# A minibinder on the helices of a poplar DUF4371 protein

The surface this binder covers is mostly helical: a long, largely hydrophobic stretch near the target's C-terminus, and a more charged patch near its N-terminus. The target is a DUF4371 domain-containing protein from Populus, possibly just one domain of it.

Target sequence: MEDQMFQILRLSYDCLDDSGQQCFVYCALFDERHKIVKGVLIESFIKEGIIKEMSRQATLDNGHSILDRLENVCLLERIDGGSVVKMHDLLRDMVIQILDEYSLVTSIFINTIMHNFLNRLS

Starting binder, 66 residues: QPKNSEGLSLKERREDFMLQMMASETTKTISGMSRKNKIMFIEIAFEEEPRLQNYLWPLYVRLRNQ

Predicted starting complex, target first:
């Protein structure tokens, strides 16, 4: 059950475009606690270069559109009438797992190269 | 450079991101090596994963031309 839910949520993440994926992962790292004001979050996306800068209004509209998509696929939860979002602890765990998968794969790859490299030096 | 998810399948987008992470980690790993050793390490990386050429070729050529 929990594994099936995790697989469904992982599929939702995988279907996001690059901007959506980066925004979602950033939400897990941007944590005062569990609740994030959308305006603060969108300004952080702009400052970090996660979303493309356009006119001020178009940039804000894009940020809200990304957050709406994340909310609509249940990767973020709407709080306080929609002005605040929250990420469930299960989804934060999913972000950590995603980052760990990439770290594990890259570590295995680098260790393979290093072994071959050191072997050729000898 | 193929970091563009527009028009790519989900599988292709995941593979592209993974290759970018491998390239980044390769670059970090070699940063303290001599030029000769950087070249050899990158060549072994290309043997193990030929698709890394799409990400490391500019660096590789620059190292070879020094």
């Amino acid at each position: 059950m929990e594994d099936q839910m995790f697989q469904i949520l992982r599929l939702s993440y995988d279907c996001l475009d690059d901007s959506g994926q980066q925004c979602f992962v950033y939400c897990a790292l941007f944590d005062e606690r569990h609740k994030i004001v959308k305006g603060v979050l969108i300004e952080s996306f702009i400052k970090e270069g996660i979303i493309k800068e356009m006119s001020r209004q178009a940039t804000l509209d894009n940020g809200h559109s990304i957050l709406d998509r994340l909310e609509n696929v249940c990767l973020l939860e709407r709080i306080d009438g929609g002005s605040v979002v929250k990420m469930h602890d299960l989804l934060r765990d999913m972000v950590i797992q995603i980052l760990d998968e990439y770290s594990l794969v890259t570590s295995i790859f680098i260790n393979t190269i290093m072994h071959n490299f050191l072997n050729r030096l000898s | 450079q193929p970091k563009n998810s527009e028009g790519l399948s989900l599988k292709e987008r995941r593979e592209d991101f993974m290759l970018q992470m491998m390239a980044s980690e390769t670059t970090k790993t070699i940063s303290g090596m001599s030029r000769k050793n950087k070249i050899m390490f990158i060549e072994i990386a290309f043997e193990e994963e030929p698709r890394l050429q799409n990400y490391l070729w500019p660096l590789y050529v620059r190292l070879r031309n020094q």

Every structure and every effect on binding here is computed, not measured. Mutations always refer to the binder, and each candidate is built from, and compared with, the best design so far.

## The two contact helices and the N-terminal loop

Where does T26V + E47G stand in predicted binding? Level with the starting design. Position 26, in the binder's first helix, grazes the target's Phe109 and Ile110, and valine adds only a brush with Ile113. In the second helix, glycine gives up Glu47's salt bridge to target Arg120, which therefore seems dispensable here. Neither mutation is kept.

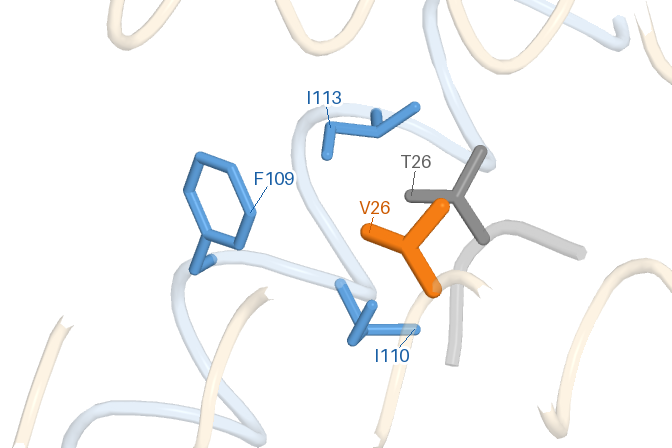
T26V beside target Phe109, Ile110 and Ile113, with the old side chain gray, the new one orange and target residues blue. Throughout, dashed lines are the polar contacts of just the one model drawn; a bond that most other predictions lack is treated as absent in the text.

Is the binder predicted to be worse after K3F? No, about the same. Neither lysine nor phenylalanine at this loop position holds a steady contact with the target, and the starting design stays.

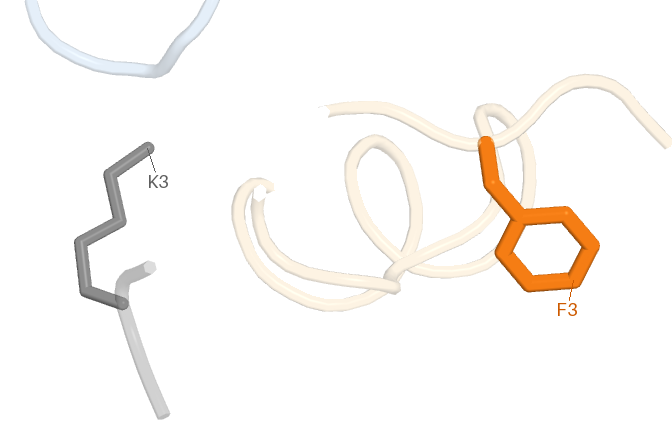
K3F, with the old binder laid onto the new pose and no target residue near enough to draw.

Is R14M + N37D worth pursuing? No, it is predicted to bind worse, and its placement becomes uncertain. Methionine cannot form the salt bridge from binder Arg14 to target Asp14, while aspartate puts a charge where Asn37 rests on target Phe117. This pair cannot tell us which matters.

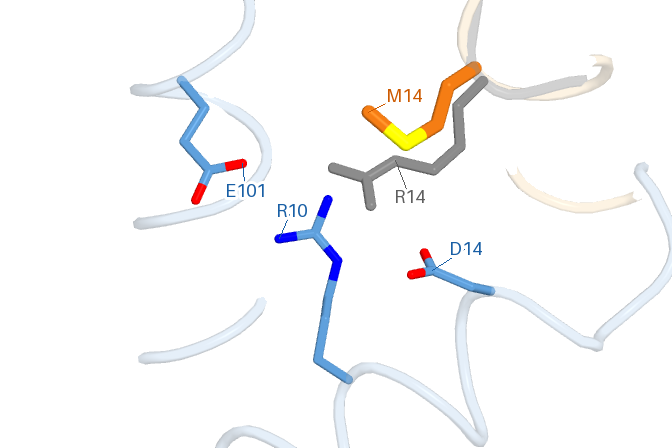
R14M laid onto the earlier pose, near target Arg10, Asp14 and Glu101.

What affinity change is expected from E48T? None to speak of. Binder Glu48 lies against target Thr112 and Ile113 and hydrogen-bonds to Asn116; the shorter threonine touches Phe109 instead. The exchange looks even and is not adopted.

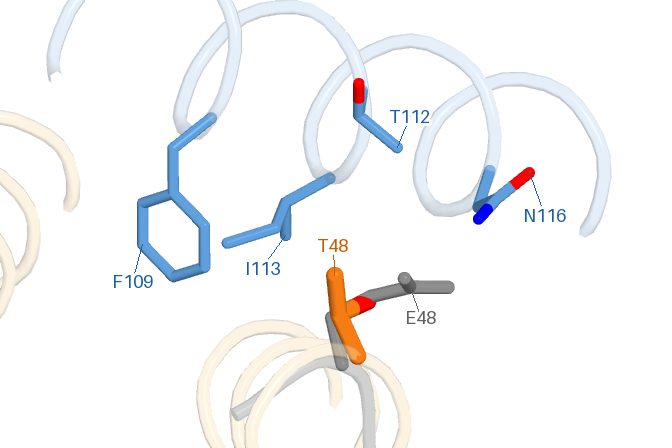
E48T among target Phe109, Thr112, Ile113 and Asn116.

How does L10M + F41L compare? It is predicted to be level, and is set aside. Binder Met10 extends leucine's contact with target Cys15 to Leu11 and Asp14. Leu41 meets the same target residues as Phe41, namely Ile113, Met114 and Phe117, so an aromatic ring seems optional there.

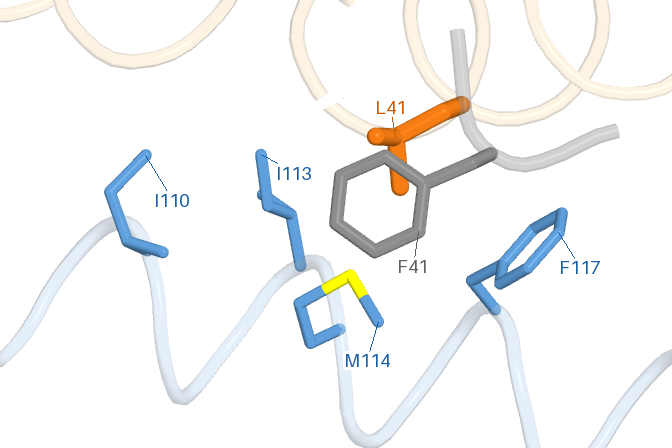
F41L facing target Ile110, Ile113, Met114 and Phe117.

Does R13I + N37I + A45W make a worse binder? Yes, far worse by prediction, with no dependable pose. Binder Arg13 only skims the target and Asn37 leans on Phe117, while little Ala45 sits against Ile113. Tryptophan may well not fit in alanine's place, though three simultaneous mutations leave the blame open.

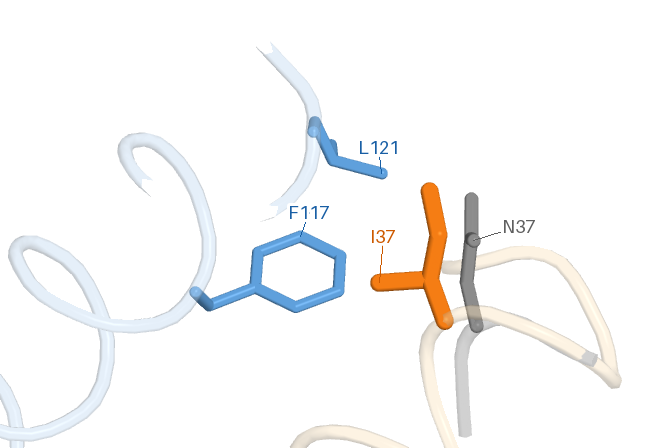
N37I laid onto the earlier pose, beside target Phe117 and Leu121.

Does K3N + S5K + E25N deserve a follow-up? No, modelled binding is worse and the docking is unsettled. Binder position 3 has no steady contact, and Ser5 just brushes target Asp17 and Asp18. Glu25 lies across target Thr106 and Ile110, so shortening it may cost packing, but that is not tested separately.

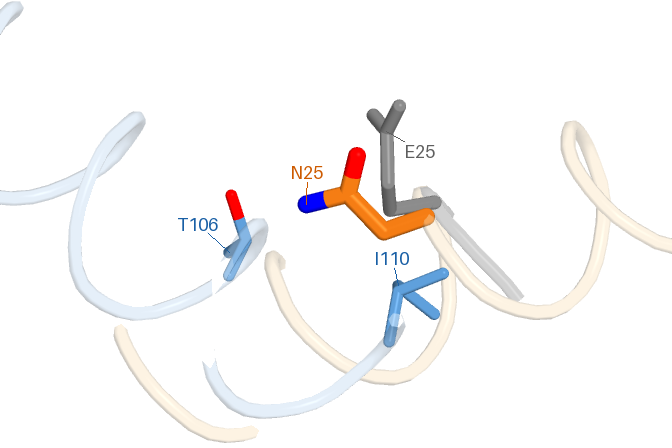
E25N laid onto the earlier pose, with target Thr106 and Ile110.

What should F41E + A45I + E49S do to affinity? A large decrease is predicted, and the binder finds no convincing position. Glutamate brings a charge into the hydrophobic site of binder Phe41, isoleucine adds bulk against target Ile113, and serine shortens a loop residue resting on target Phe109. Any of these could contribute.

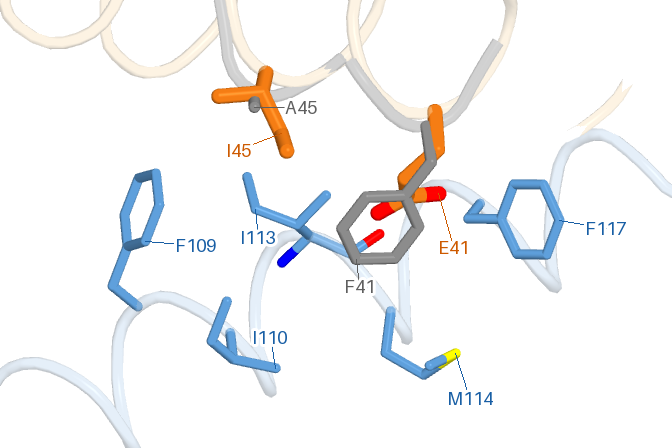
F41E and A45I laid onto the earlier pose, with target Phe109, Ile110, Ile113, Met114 and Phe117.

Where does I44Q + E47Y land? Behind the starting design in predicted binding, without a reliable pose. Binder Ile44 nestles among target Ile113, Asn116, Phe117 and Arg120. Since Glu47's salt bridge was lost earlier without evident cost, the polar glutamine is the likelier culprit, although tyrosine's bulk cannot be excluded.

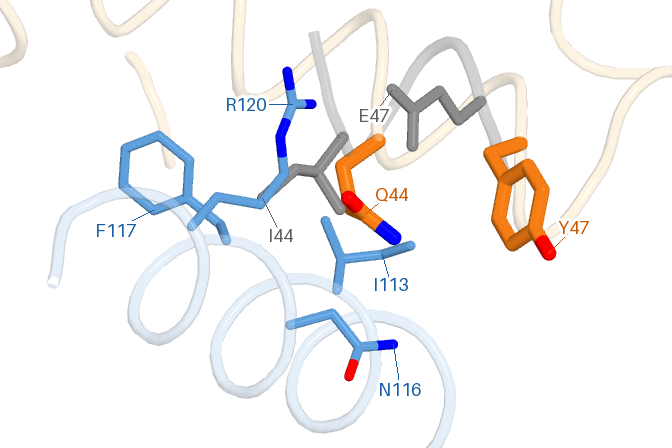
I44Q and E47Y near target Ile113, Asn116, Phe117 and Arg120.

Is the binder worse after S5R + M21L + T26W? Yes, it is predicted to be far worse, and cannot be placed with confidence. All three original residues make only glancing contacts, so lost packing explains little. Tryptophan might crowd target Phe109 and Ile110, where valine was tolerated.

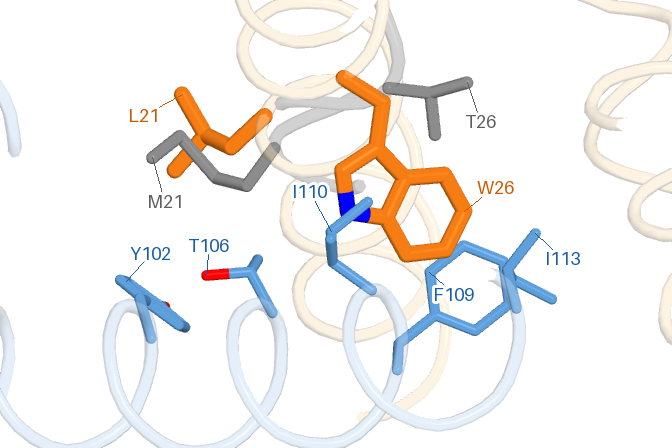
T26W and M21L laid onto the earlier pose, with target Tyr102, Thr106, Phe109, Ile110 and Ile113.

## The first helix and the target's charged residues

Is R14Y worth taking further? No, predicted binding is worse and the pose is doubtful. Tyrosine removes a like-charge encounter with target Arg10, but also the salt bridge to Asp14. Both replacements of binder Arg14 lack its charge and both candidates suffer, suggesting that the bridge outweighs the repulsion.

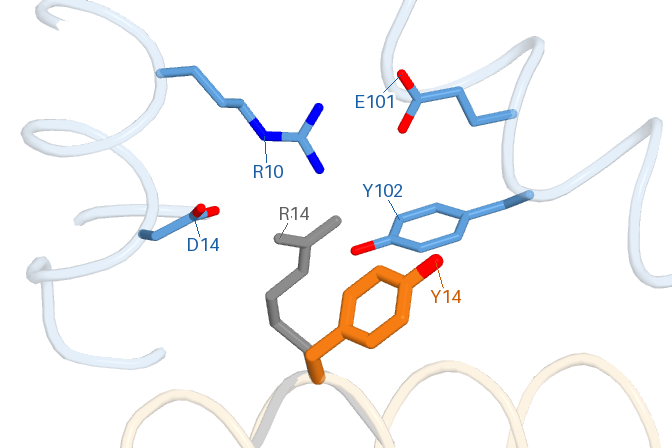
R14Y laid onto the earlier pose, among target Arg10, Asp14, Glu101 and Tyr102.

What affinity change is expected from F17K? An increase, making this the best design so far. Lysine's long carbon chain lies against target Tyr102, as phenylalanine did, so the contacts alone do not explain the gain. Its positive tip may suit the nearby target Asp18.

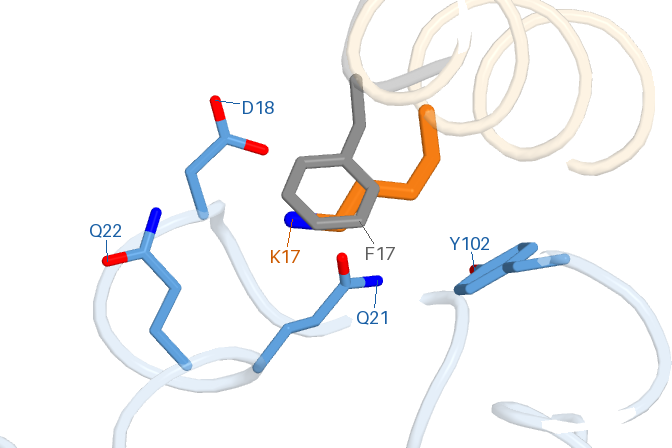
F17K with target Asp18, Gln21, Gln22 and Tyr102.

Where does L10P stand against the Lys17 design? Level in predicted binding, so it is not kept. Binder Leu10 now touches target Leu11 and Asp14, whereas proline keeps only Leu11. Proline often disrupts helices but is more easily accommodated near their start, as here.

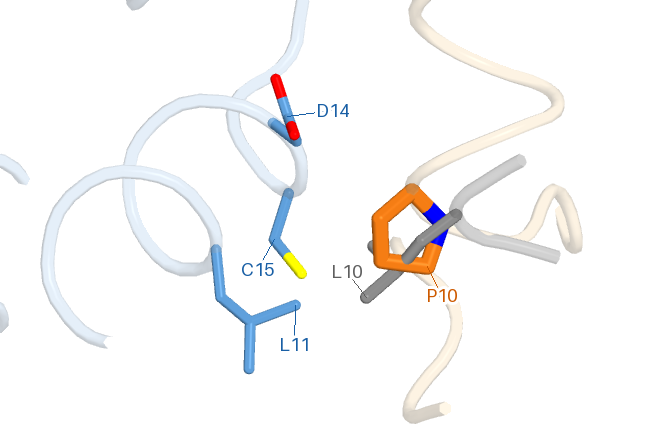
L10P beside target Leu11, Asp14 and Cys15.

Does K3F + M18H + N37D leave a worse binder? No, it is predicted to bind far better, and all three mutations carry forward. Binder His18 keeps methionine's contacts with target Tyr102 and Val105, and adds packing and a hydrogen bond to Glu101. Phe3 still makes no steady contact, and Asp37 rests on target Phe117 as asparagine did. Elsewhere, binder Met22 reaches target Val105 and Ala45 reaches Phe109. Histidine offers the clearest explanation, but is never tested alone.

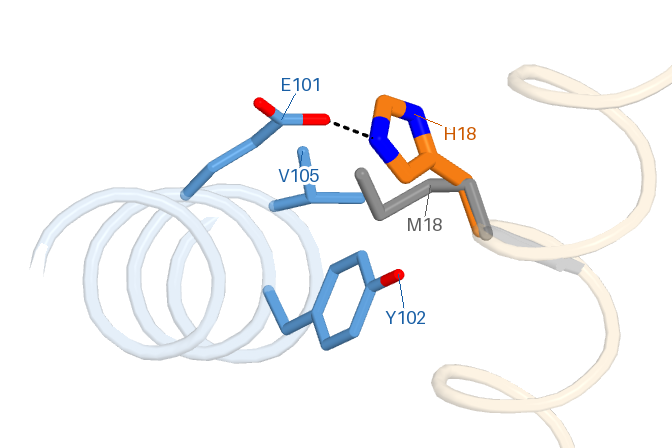
M18H with target Glu101, Tyr102 and Val105.

## Around the target's Leu11 and Phe109

Is L10P + L52A worth pursuing? Yes, it is predicted to bind better and becomes the best design so far. Proline again holds only target Leu11, giving up Asp14 and Cys15, while binder Arg14 gains packing against Asp14. In the third helix, alanine all but loses Leu52's contact with target Phe109. L10P was neutral in an earlier design, which hints at a role for L52A, but these mostly reduced contacts do not explain the gain.

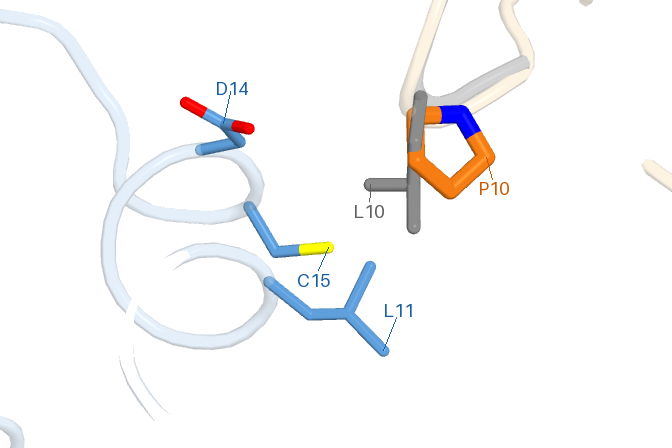
L10P near target Leu11, Asp14 and Cys15.

What is the expected effect of A45H on affinity? A large decrease, with no trustworthy pose. Binder Ala45 fits against target Phe109 and Ile113, probably leaving no room for a ring. Every candidate that enlarges this residue fares far worse, and here the mutation acts alone.

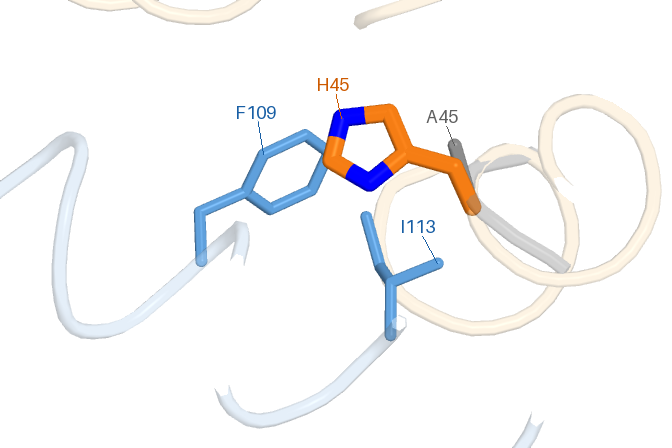
A45H laid onto the earlier pose, against target Phe109 and Ile113.

How does E49N compare with the best design so far? Predicted binding is level, so glutamate stays. The shorter asparagine only grazes target Phe109, while binder Glu48 regains a contact with Ile113, perhaps compensating.

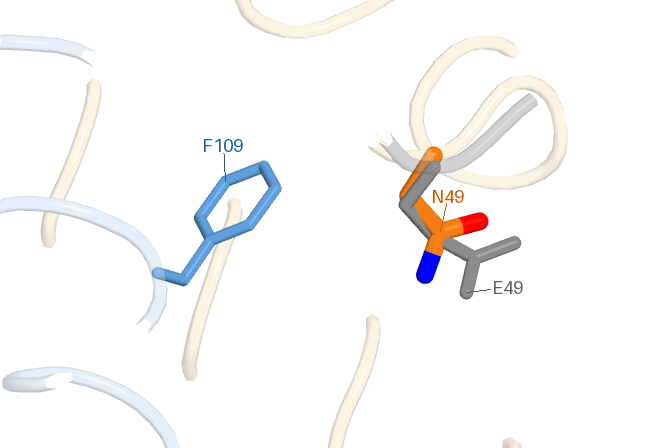
E49N beside target Phe109.

## What this surface asks of a binder

The best design overall carries K3F + L10P + F17K + M18H + N37D + L52A. It has a confidently modelled interface and is predicted to bind far better than the start.

Final binder: QPFNSEGLSPKERREDKHLQMMASETTKTISGMSRKDKIMFIEIAFEEEPRAQNYLWPLYVRLRNQ

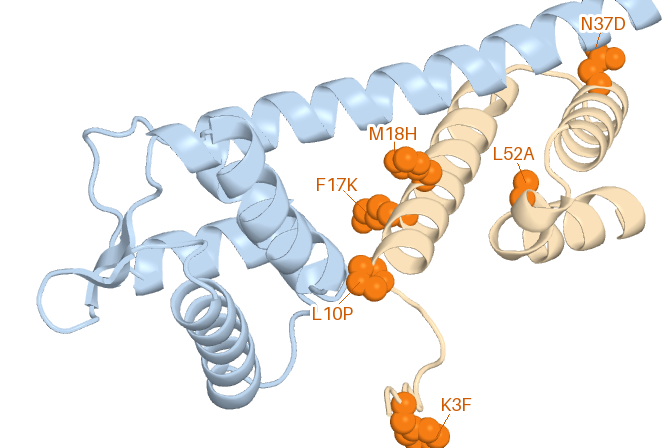
The whole final complex, with the target pale blue, the binder pale orange and side chains that differ from the start as orange spheres.

Along the binder's first helix, the predictions favor charged and polar partners for the target's acids. Arg14 pairs with target Asp14, and Lys17 lies on Tyr102 and, in the final model, forms a salt bridge to Asp18. His18 hydrogen-bonds to Glu101, though its benefit is seen only alongside other mutations. Further along, binder Met22 and Glu25 cover target Val105, Thr106, Phe109 and Ile110.

Along the second helix, they favor close hydrophobic packing on the target's Phe109, Ile113, Met114 and Phe117: phenylalanine or leucine at binder position 41, isoleucine at 44 and a small alanine at 45. Binder positions 3, 10 and 47 to 49 appear more forgiving.

The clearest things to avoid are enlarging Ala45 and replacing Arg14 with an uncharged residue. Evidence from combined mutations also argues, less firmly, against a charge at 41, a polar residue at 44, a shorter side chain at 25 and a bulky one at 26.